# Nanobody variants against a Rickettsia HigA antidote protein

The target was a HigA family addiction module antidote protein from Rickettsia.

Target sequence: MEPMGISQSKLARDIDVPVTRINNIIKHHRSISPDTALRLGKYFNINPRWWMNMQNQYDLELAEDEGWKITEDRIRTFSMAS

Starting nanobody: EVQLVESGGGLVQAGGSLRLSCAASGFTFSAYFMDWYRQAPGKQRVVVASITPRGSTLYSNSVKGRFTISRDNAKNTVYLQMNSLKPEDTAVYYCAAIYSIDGILLVFYWGQGTQVTVSS

Folding the sequences together gives this model.
Amino acid sequence: MEPMGISQSKLARDIDVPVTRINNIIKHHRSISPDTALRLGKYFNINPRWWMNMQNQYDLELAEDEGWKITEDRIRTFSMAS
Amino acid sequence: EVQLVESGGGLVQAGGSLRLSCAASGFTFSAYFMDWYRQAPGKQRVVVASITPRGSTLYSNSVKGRFTISRDNAKNTVYLQMNSLKPEDTAVYYCAAIYSIDGILLVFYWGQGTQVTVSS
Repeated sequence: MEPMGISQSKLARDIDVPVTRINNIIKHHRSISPDTALRLGKYFNINPRWWMNMQNQYDLELAEDEGWKITEDRIRTFSMAS
Repeated sequence: EVQLVESGGGLVQAGGSLRLSCAASGFTFSAYFMDWYRQAPGKQRVVVASITPRGSTLYSNSVKGRFTISRDNAKNTVYLQMNSLKPEDTAVYYCAAIYSIDGILLVFYWGQGTQVTVSS
């Protein structure tokens, strides 16, 4: 049986969190916590470590696309002293 | 209607190669994470490769260096190039599509699977 999609309210009930947790992550673009990742992993039968690694890679891609090349030039690299 | 249709499976000798395809329809493909899972006889279904909407990849240790996941957003298709195949790679391979906002999985679709058999 193929899922059609899951509302934020249904997801929150099914993983036992307040719906405001889901809404705040999405609305304010907050990273999921390890606790949320464990609950989602159980619910979707996905390895939570795998999912968090994938999210980290994607989040870095998005940050790089949002002007990182410009910002990068303003940041110094740590050095021990020359 | 959402469809994920895997193809490219078959029988191959150890050391050989296969390229799996998964054709997607019924959703905005370019916005989805795409995974390949496999399920060997008597075992649980496990992920072997994932690709983000922007193309970053992750591989299980058992396939890293041998398998390559890629996507073509113009064709709504994800691929798994499988090289240096071993008998241990024998399994049904499933394509999966995941829509996520900020790490919250909202949609998860599975394909029907394609059989890969690697003979020694």

Every structure and binding effect described here is a computational prediction, not a measurement.

## S56->D

The mutation S56->D in the nanobody's CDR2 loop made predicted binding much weaker than in the starting design, which served as the reference. Serine had lain against target Q57 and E61, hydrogen bonding to the latter through both side chain and backbone. The variant could not be placed reliably, probably because aspartate brought a negative charge up against that glutamate.

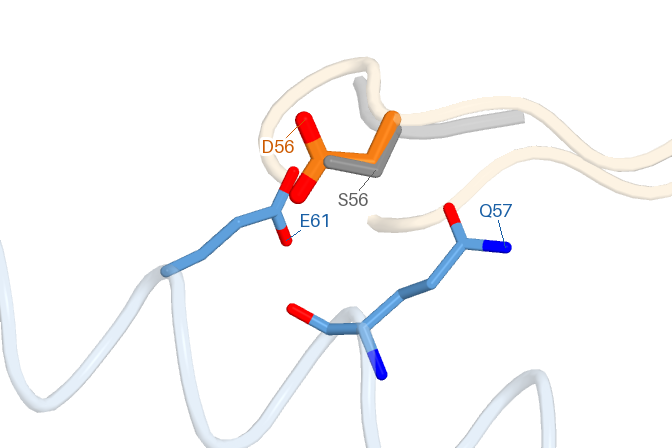
S56->D laid onto the reference pose, with the old side chain gray, the new one orange, and target Q57 and E61 blue. Here and below, any dashes link polar atoms that lie close in one sampled model; the discussion ignores those that don't recur across predictions.

## R54->H and Y109->R

Pairing R54->H in CDR2 with Y109->R in CDR3 weakened predicted binding sharply. Binder R54 had touched target Y58 and E61 and formed a salt bridge with D65, while binder Y109 had rested on target P3. No dependable bound structure emerged, and neither mutation could be blamed individually.

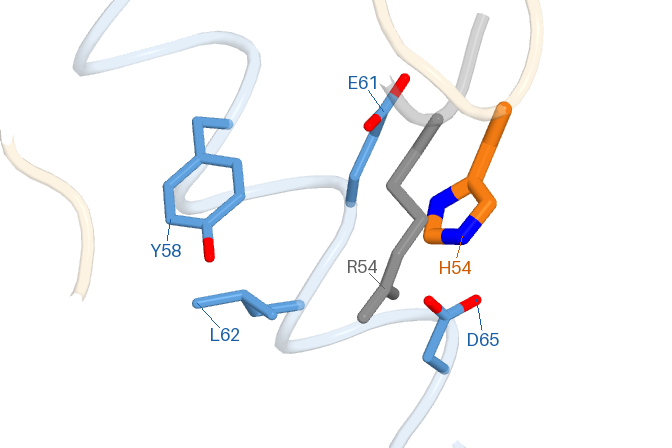
R54->H beside target Y58, E61, L62 and D65.

## T52->E

With T52->E in CDR2, predicted binding was far weaker. Threonine had sat against target Y58 and hydrogen bonded to E61. The variant's placement was uncertain, but a longer, negatively charged side chain would be expected to lose that bond and repel E61.

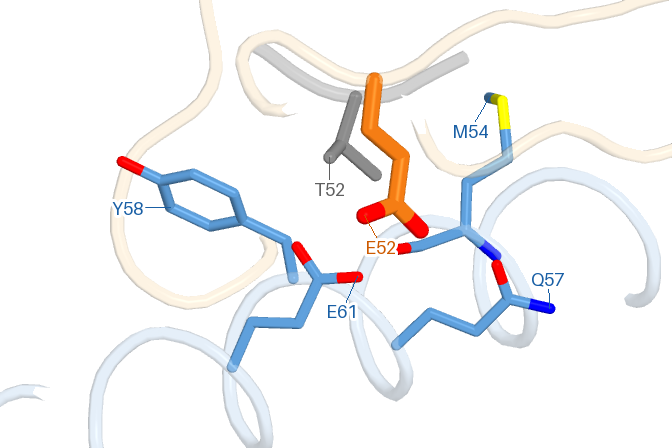
T52->E among target M54, Q57, Y58 and E61.

## L105->F and F108->E

The CDR3 mutations L105->F and F108->E together gave weaker predicted binding. Both original residues had covered hydrophobic target surface: F44 and W51 for the leucine, F44 and I46 for the phenylalanine. Extra bulk at 105 or a charge at 108 could have disturbed this patch, though there was no trustworthy pose to distinguish the two.

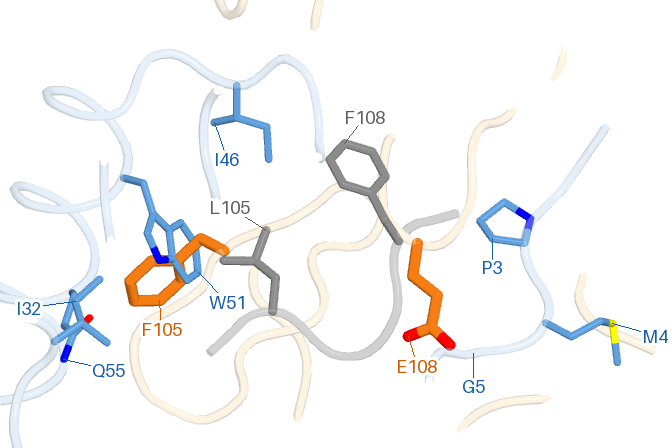
L105->F and F108->E laid onto the reference pose, near target M4, I32, I46 and W51.

## I101->P

Predicted binding weakened with I101->P in CDR3. Isoleucine had made a hydrophobic contact with target I26, and the variant had no well-defined binding mode. Proline may have sacrificed that contact or bent the loop, since its ring restricts the backbone.

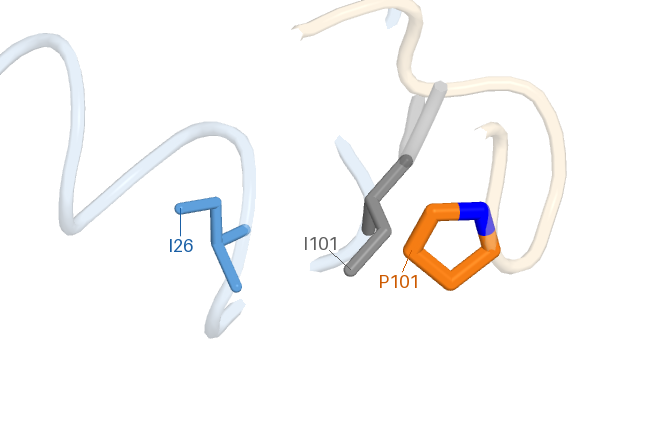
I101->P next to target I26.

## R54->L and D102->G

Combining R54->L in CDR2 with D102->G in CDR3 made predicted binding stronger, and this variant became the reference. Leucine gave up the salt bridge to target D65 but stayed against Y58 and E61 and reached L62. Binder D102 had touched target I25 and hydrogen bonded to H29; glycine instead formed a backbone-to-backbone hydrogen bond with target I32. Its flexibility may have allowed that pairing, although either mutation could have supplied the gain.

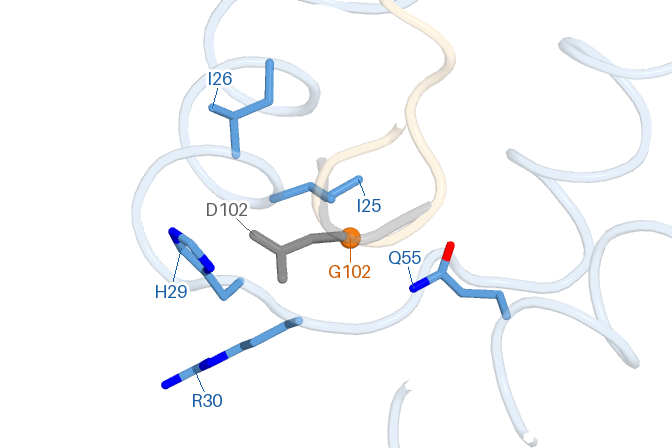
D102->G with target I25, I26, H29, R30 and Q55.

## P53->I and F108->L

A variant carrying P53->I in CDR2 and F108->L in CDR3 had much weaker predicted binding. In the reference, the proline leaned on target Y58, while the phenylalanine touched target M4 and I46 and shared a backbone hydrogen bond with M4. Losing proline's rigidity or the aromatic ring might have mattered, but the modelled complex was too uncertain to say.

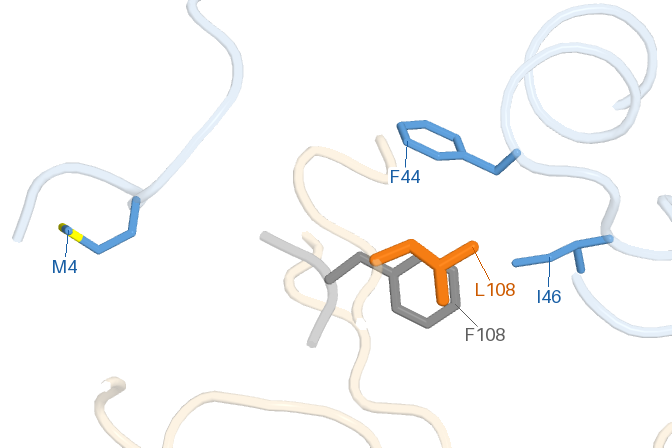
F108->L near target M4, F44 and I46.

## F108->M

On its own, F108->M weakened predicted binding. Methionine still reached target I46 but lost both the packing and the backbone hydrogen bond with target M4. Hydrophobic character alone was apparently not enough at this position.

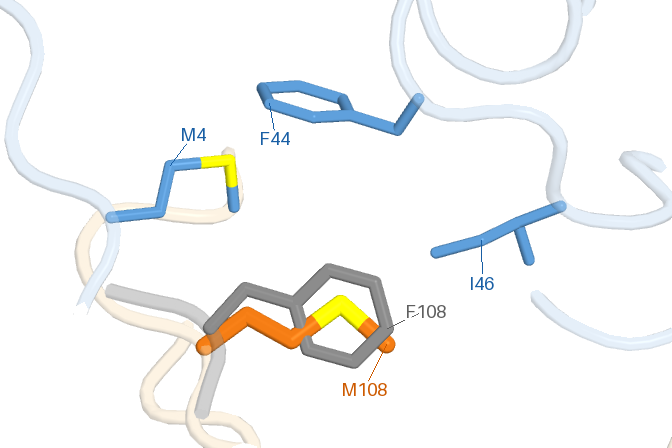
F108->M alongside target M4, F44 and I46.

## L105->I

Predicted binding grew stronger with L105->I in CDR3, which was carried into the reference. Both residues lay against target F44 and W51, so the contacts did not explain the gain. Isoleucine branches closer to the backbone and may have fitted those rings better or steadied the loop.

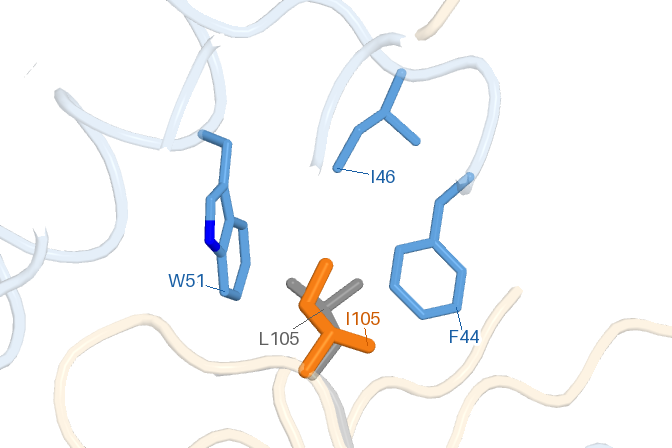
L105->I with target F44, I46 and W51.

## I98->L and V107->A

Together, I98->L and V107->A in CDR3 strengthened predicted binding, and both joined the reference. Binder position 98 stayed against target W51. Valine at 107 had only grazed target M4 and G5, and alanine just brushed G5, while binder Y109 lost its contact with target P3. These changes offered no clear cause for the improvement, and neither mutation was tested alone.

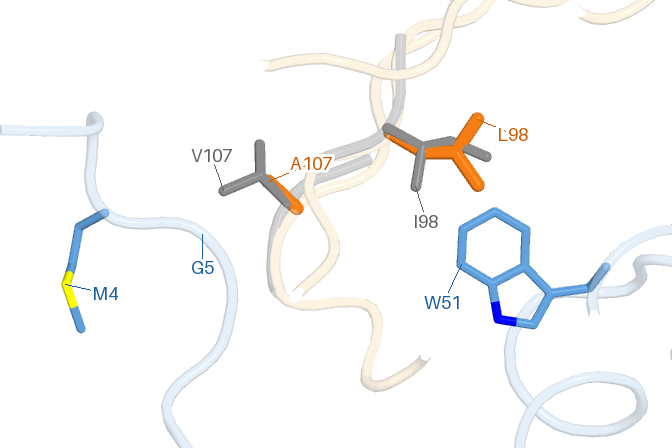
I98->L and V107->A near target M4, G5 and W51.

## S50->F and Y59->Q

The CDR2 pair S50->F and Y59->Q left predicted binding far weaker. Phenylalanine kept serine's contacts with target W50 and M54 but lost its hydrogen bond to W50; binder position 59 remained peripheral. Nearby, binder S56 traded packing on target Q57 for a hydrogen bond and lost its side-chain bond to E61. The large ring may have shifted the loop, though its effect was not isolated.

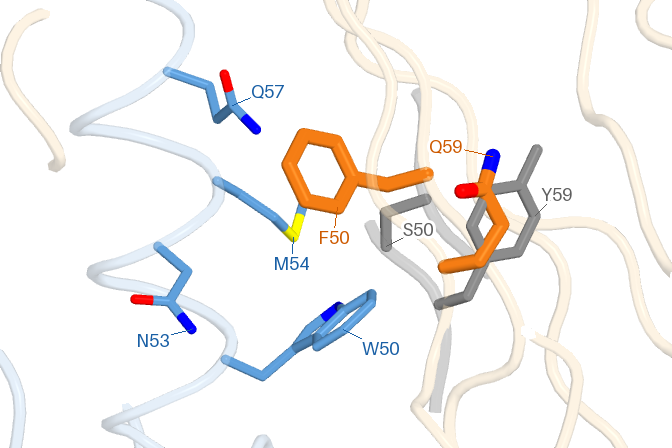
S50->F and Y59->Q beside target W50, N53, M54 and Q57.

## F108->Q

Predicted binding was essentially unchanged by F108->Q, so the reference kept phenylalanine. In that design the ring rested on target F44 and I46. Glutamine retained the F44 contact and hydrogen bonded to its backbone, while binder L98 picked up target I46. These additions plausibly compensated for the missing ring.

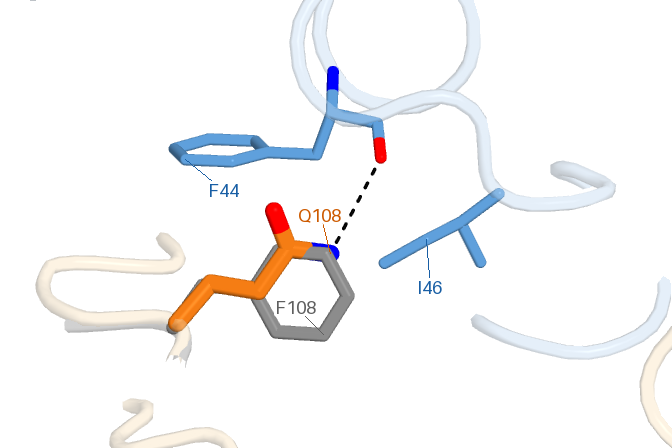
F108->Q next to target F44 and I46.

## L58->Q

L58->Q in CDR2 made little difference to predicted binding and was not retained. Like leucine, glutamine lay against target W50 and M54, and it added hydrogen bonds to target N53 and the W50 backbone. However, binder T57 lost its backbone bond to target Q57, perhaps cancelling the benefit.

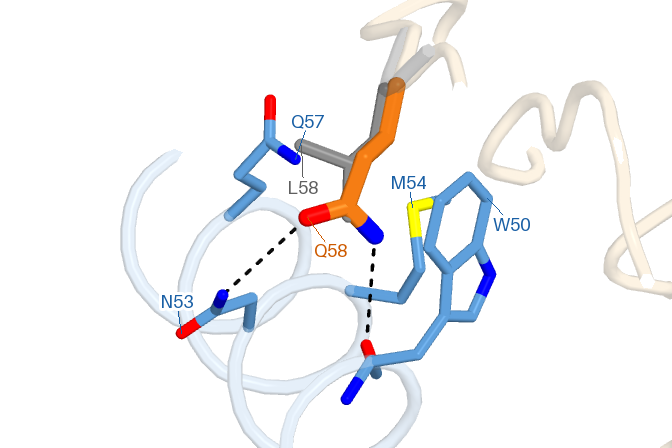
L58->Q among target W50, N53, M54 and Q57.

## S100->H

Much weaker predicted binding followed S100->H in CDR3. Histidine preserved serine's contact with target W51 and a hydrogen bond to Q55, and also pressed against Q55. Yet binder F33 in CDR1 no longer touched W51, suggesting that the larger side chain disrupted the fit around this tryptophan.

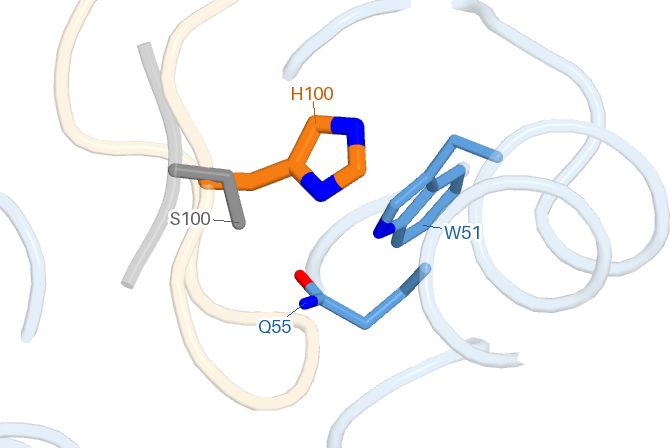
S100->H with target W51 and Q55.

## S56->K and S100->Y

Introducing S56->K with S100->Y greatly weakened predicted binding. The serines had hydrogen bonded to target E61 and Q55, respectively, and no convincing complex was obtained without them. Lysine's charge should suit E61, making tyrosine's bulk a reasonable suspect, but the pair could not establish that.

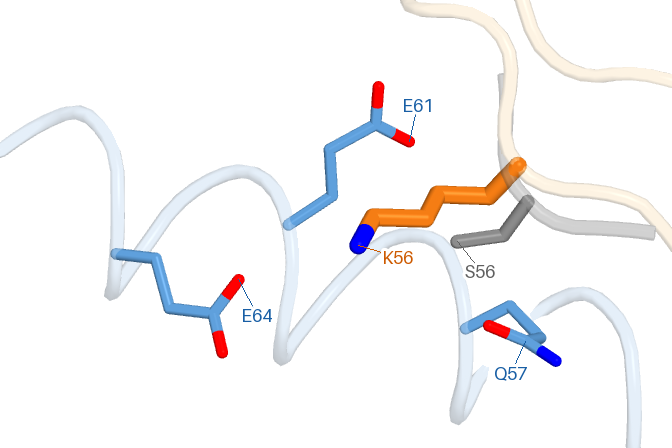
S56->K near target Q57, E61 and E64.

## S56->H and Y59->I

With S56->H and Y59->I, predicted binding stayed about level, and the reference stood. Histidine maintained contact with target Q57 and E61 and a side-chain hydrogen bond to E61, though the backbone bond disappeared. Binder I59 hardly met target W50, much like the tyrosine before it, while binder S60 gained a contact there. Position 56 evidently had room for a larger hydrogen bond donor in this setting.

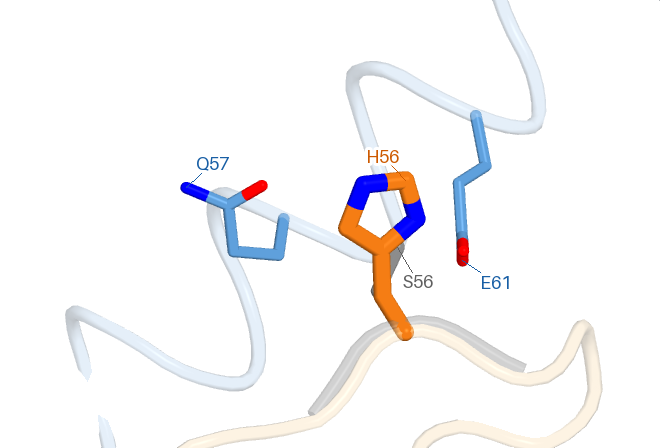
S56->H beside target Q57 and E61.

## S100->W

S100->W produced far weaker predicted binding. Serine had fitted against target W51 while bonding to Q55, whereas the tryptophan variant lacked a reliable pose. As with histidine here, crowding was the likely explanation.

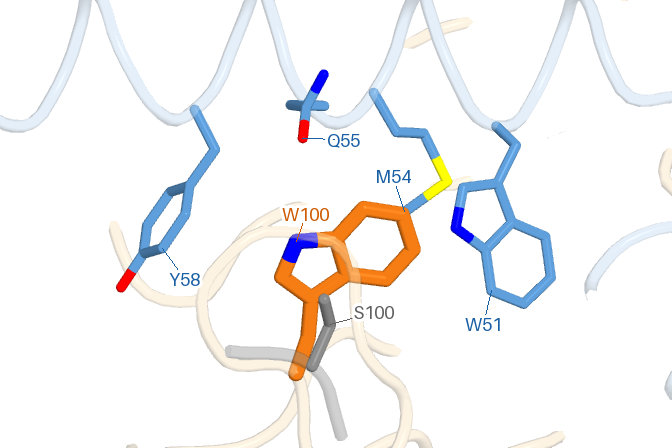
S100->W among target W51, M54, Q55 and Y58.

## S56->T and I105->L

Predicted binding became much weaker with S56->T and I105->L. Threonine reproduced serine's interactions with target Q57 and E61, and leucine still met target F44 and W51. Elsewhere, binder T57 lost its backbone bond to target Q57, and binder Y109 gained contact with target M4. Undoing the favorable L105->I probably contributed, but these modest contact changes did not account for so large a drop.

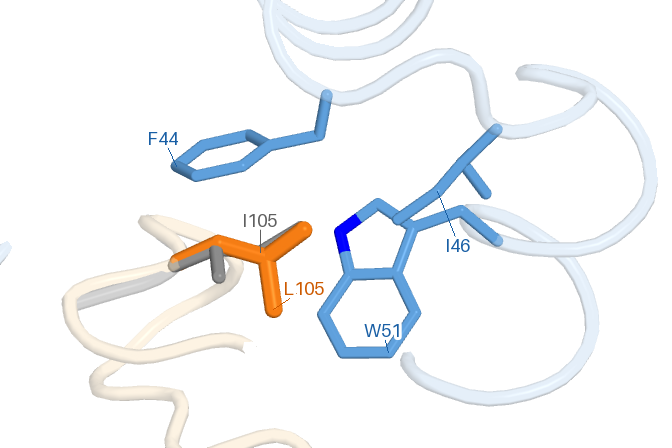
I105->L with target F44, I46 and W51.

## R54->L, I98->L, D102->G, L105->I and V107->A

The best design overall carried these five mutations. Its interface was modelled with confidence, and its predicted binding was far stronger than the starting nanobody's.

Final sequence: EVQLVESGGGLVQAGGSLRLSCAASGFTFSAYFMDWYRQAPGKQRVVVASITPLGSTLYSNSVKGRFTISRDNAKNTVYLQMNSLKPEDTAVYYCAALYSIGGIILAFYWGQGTQVTVSS

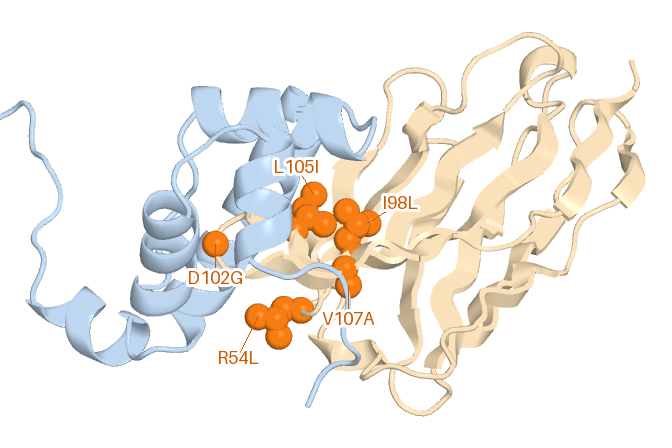
The final complex, with the target pale blue, the binder pale orange and the side chains that differ from the start as orange spheres.

## What this target wants from a binder

The predictions favored hydrophobic packing interspersed with small polar residues. Along the target's helical stretch from W50 to E61, binder F33, V47, P53, L54 and L58 supplied the nonpolar surface. The hydroxyl of binder S50 bonded to target W50, and those of T52 and S56 to target E61. A salt bridge to target D65 was dispensable.

In CDR3, the favored side chains were largely aliphatic: L98 against target W51, I101 and I104 on the isoleucine patch around target I26, and isoleucine over leucine at 105, against target F44 and W51. Position 100 did best as a small serine, while binder G102, G103 and L106 contributed backbone hydrogen bonds. Glutamine was tolerated at binder positions 58 and 108, where it could both pack and hydrogen bond.

The predictions argued against acidic residues at binder positions 52 and 56 near target E61, bulky rings at 100, proline at 101 and methionine at 108. A large ring at 50 also looked risky, although that evidence came only from a paired mutation.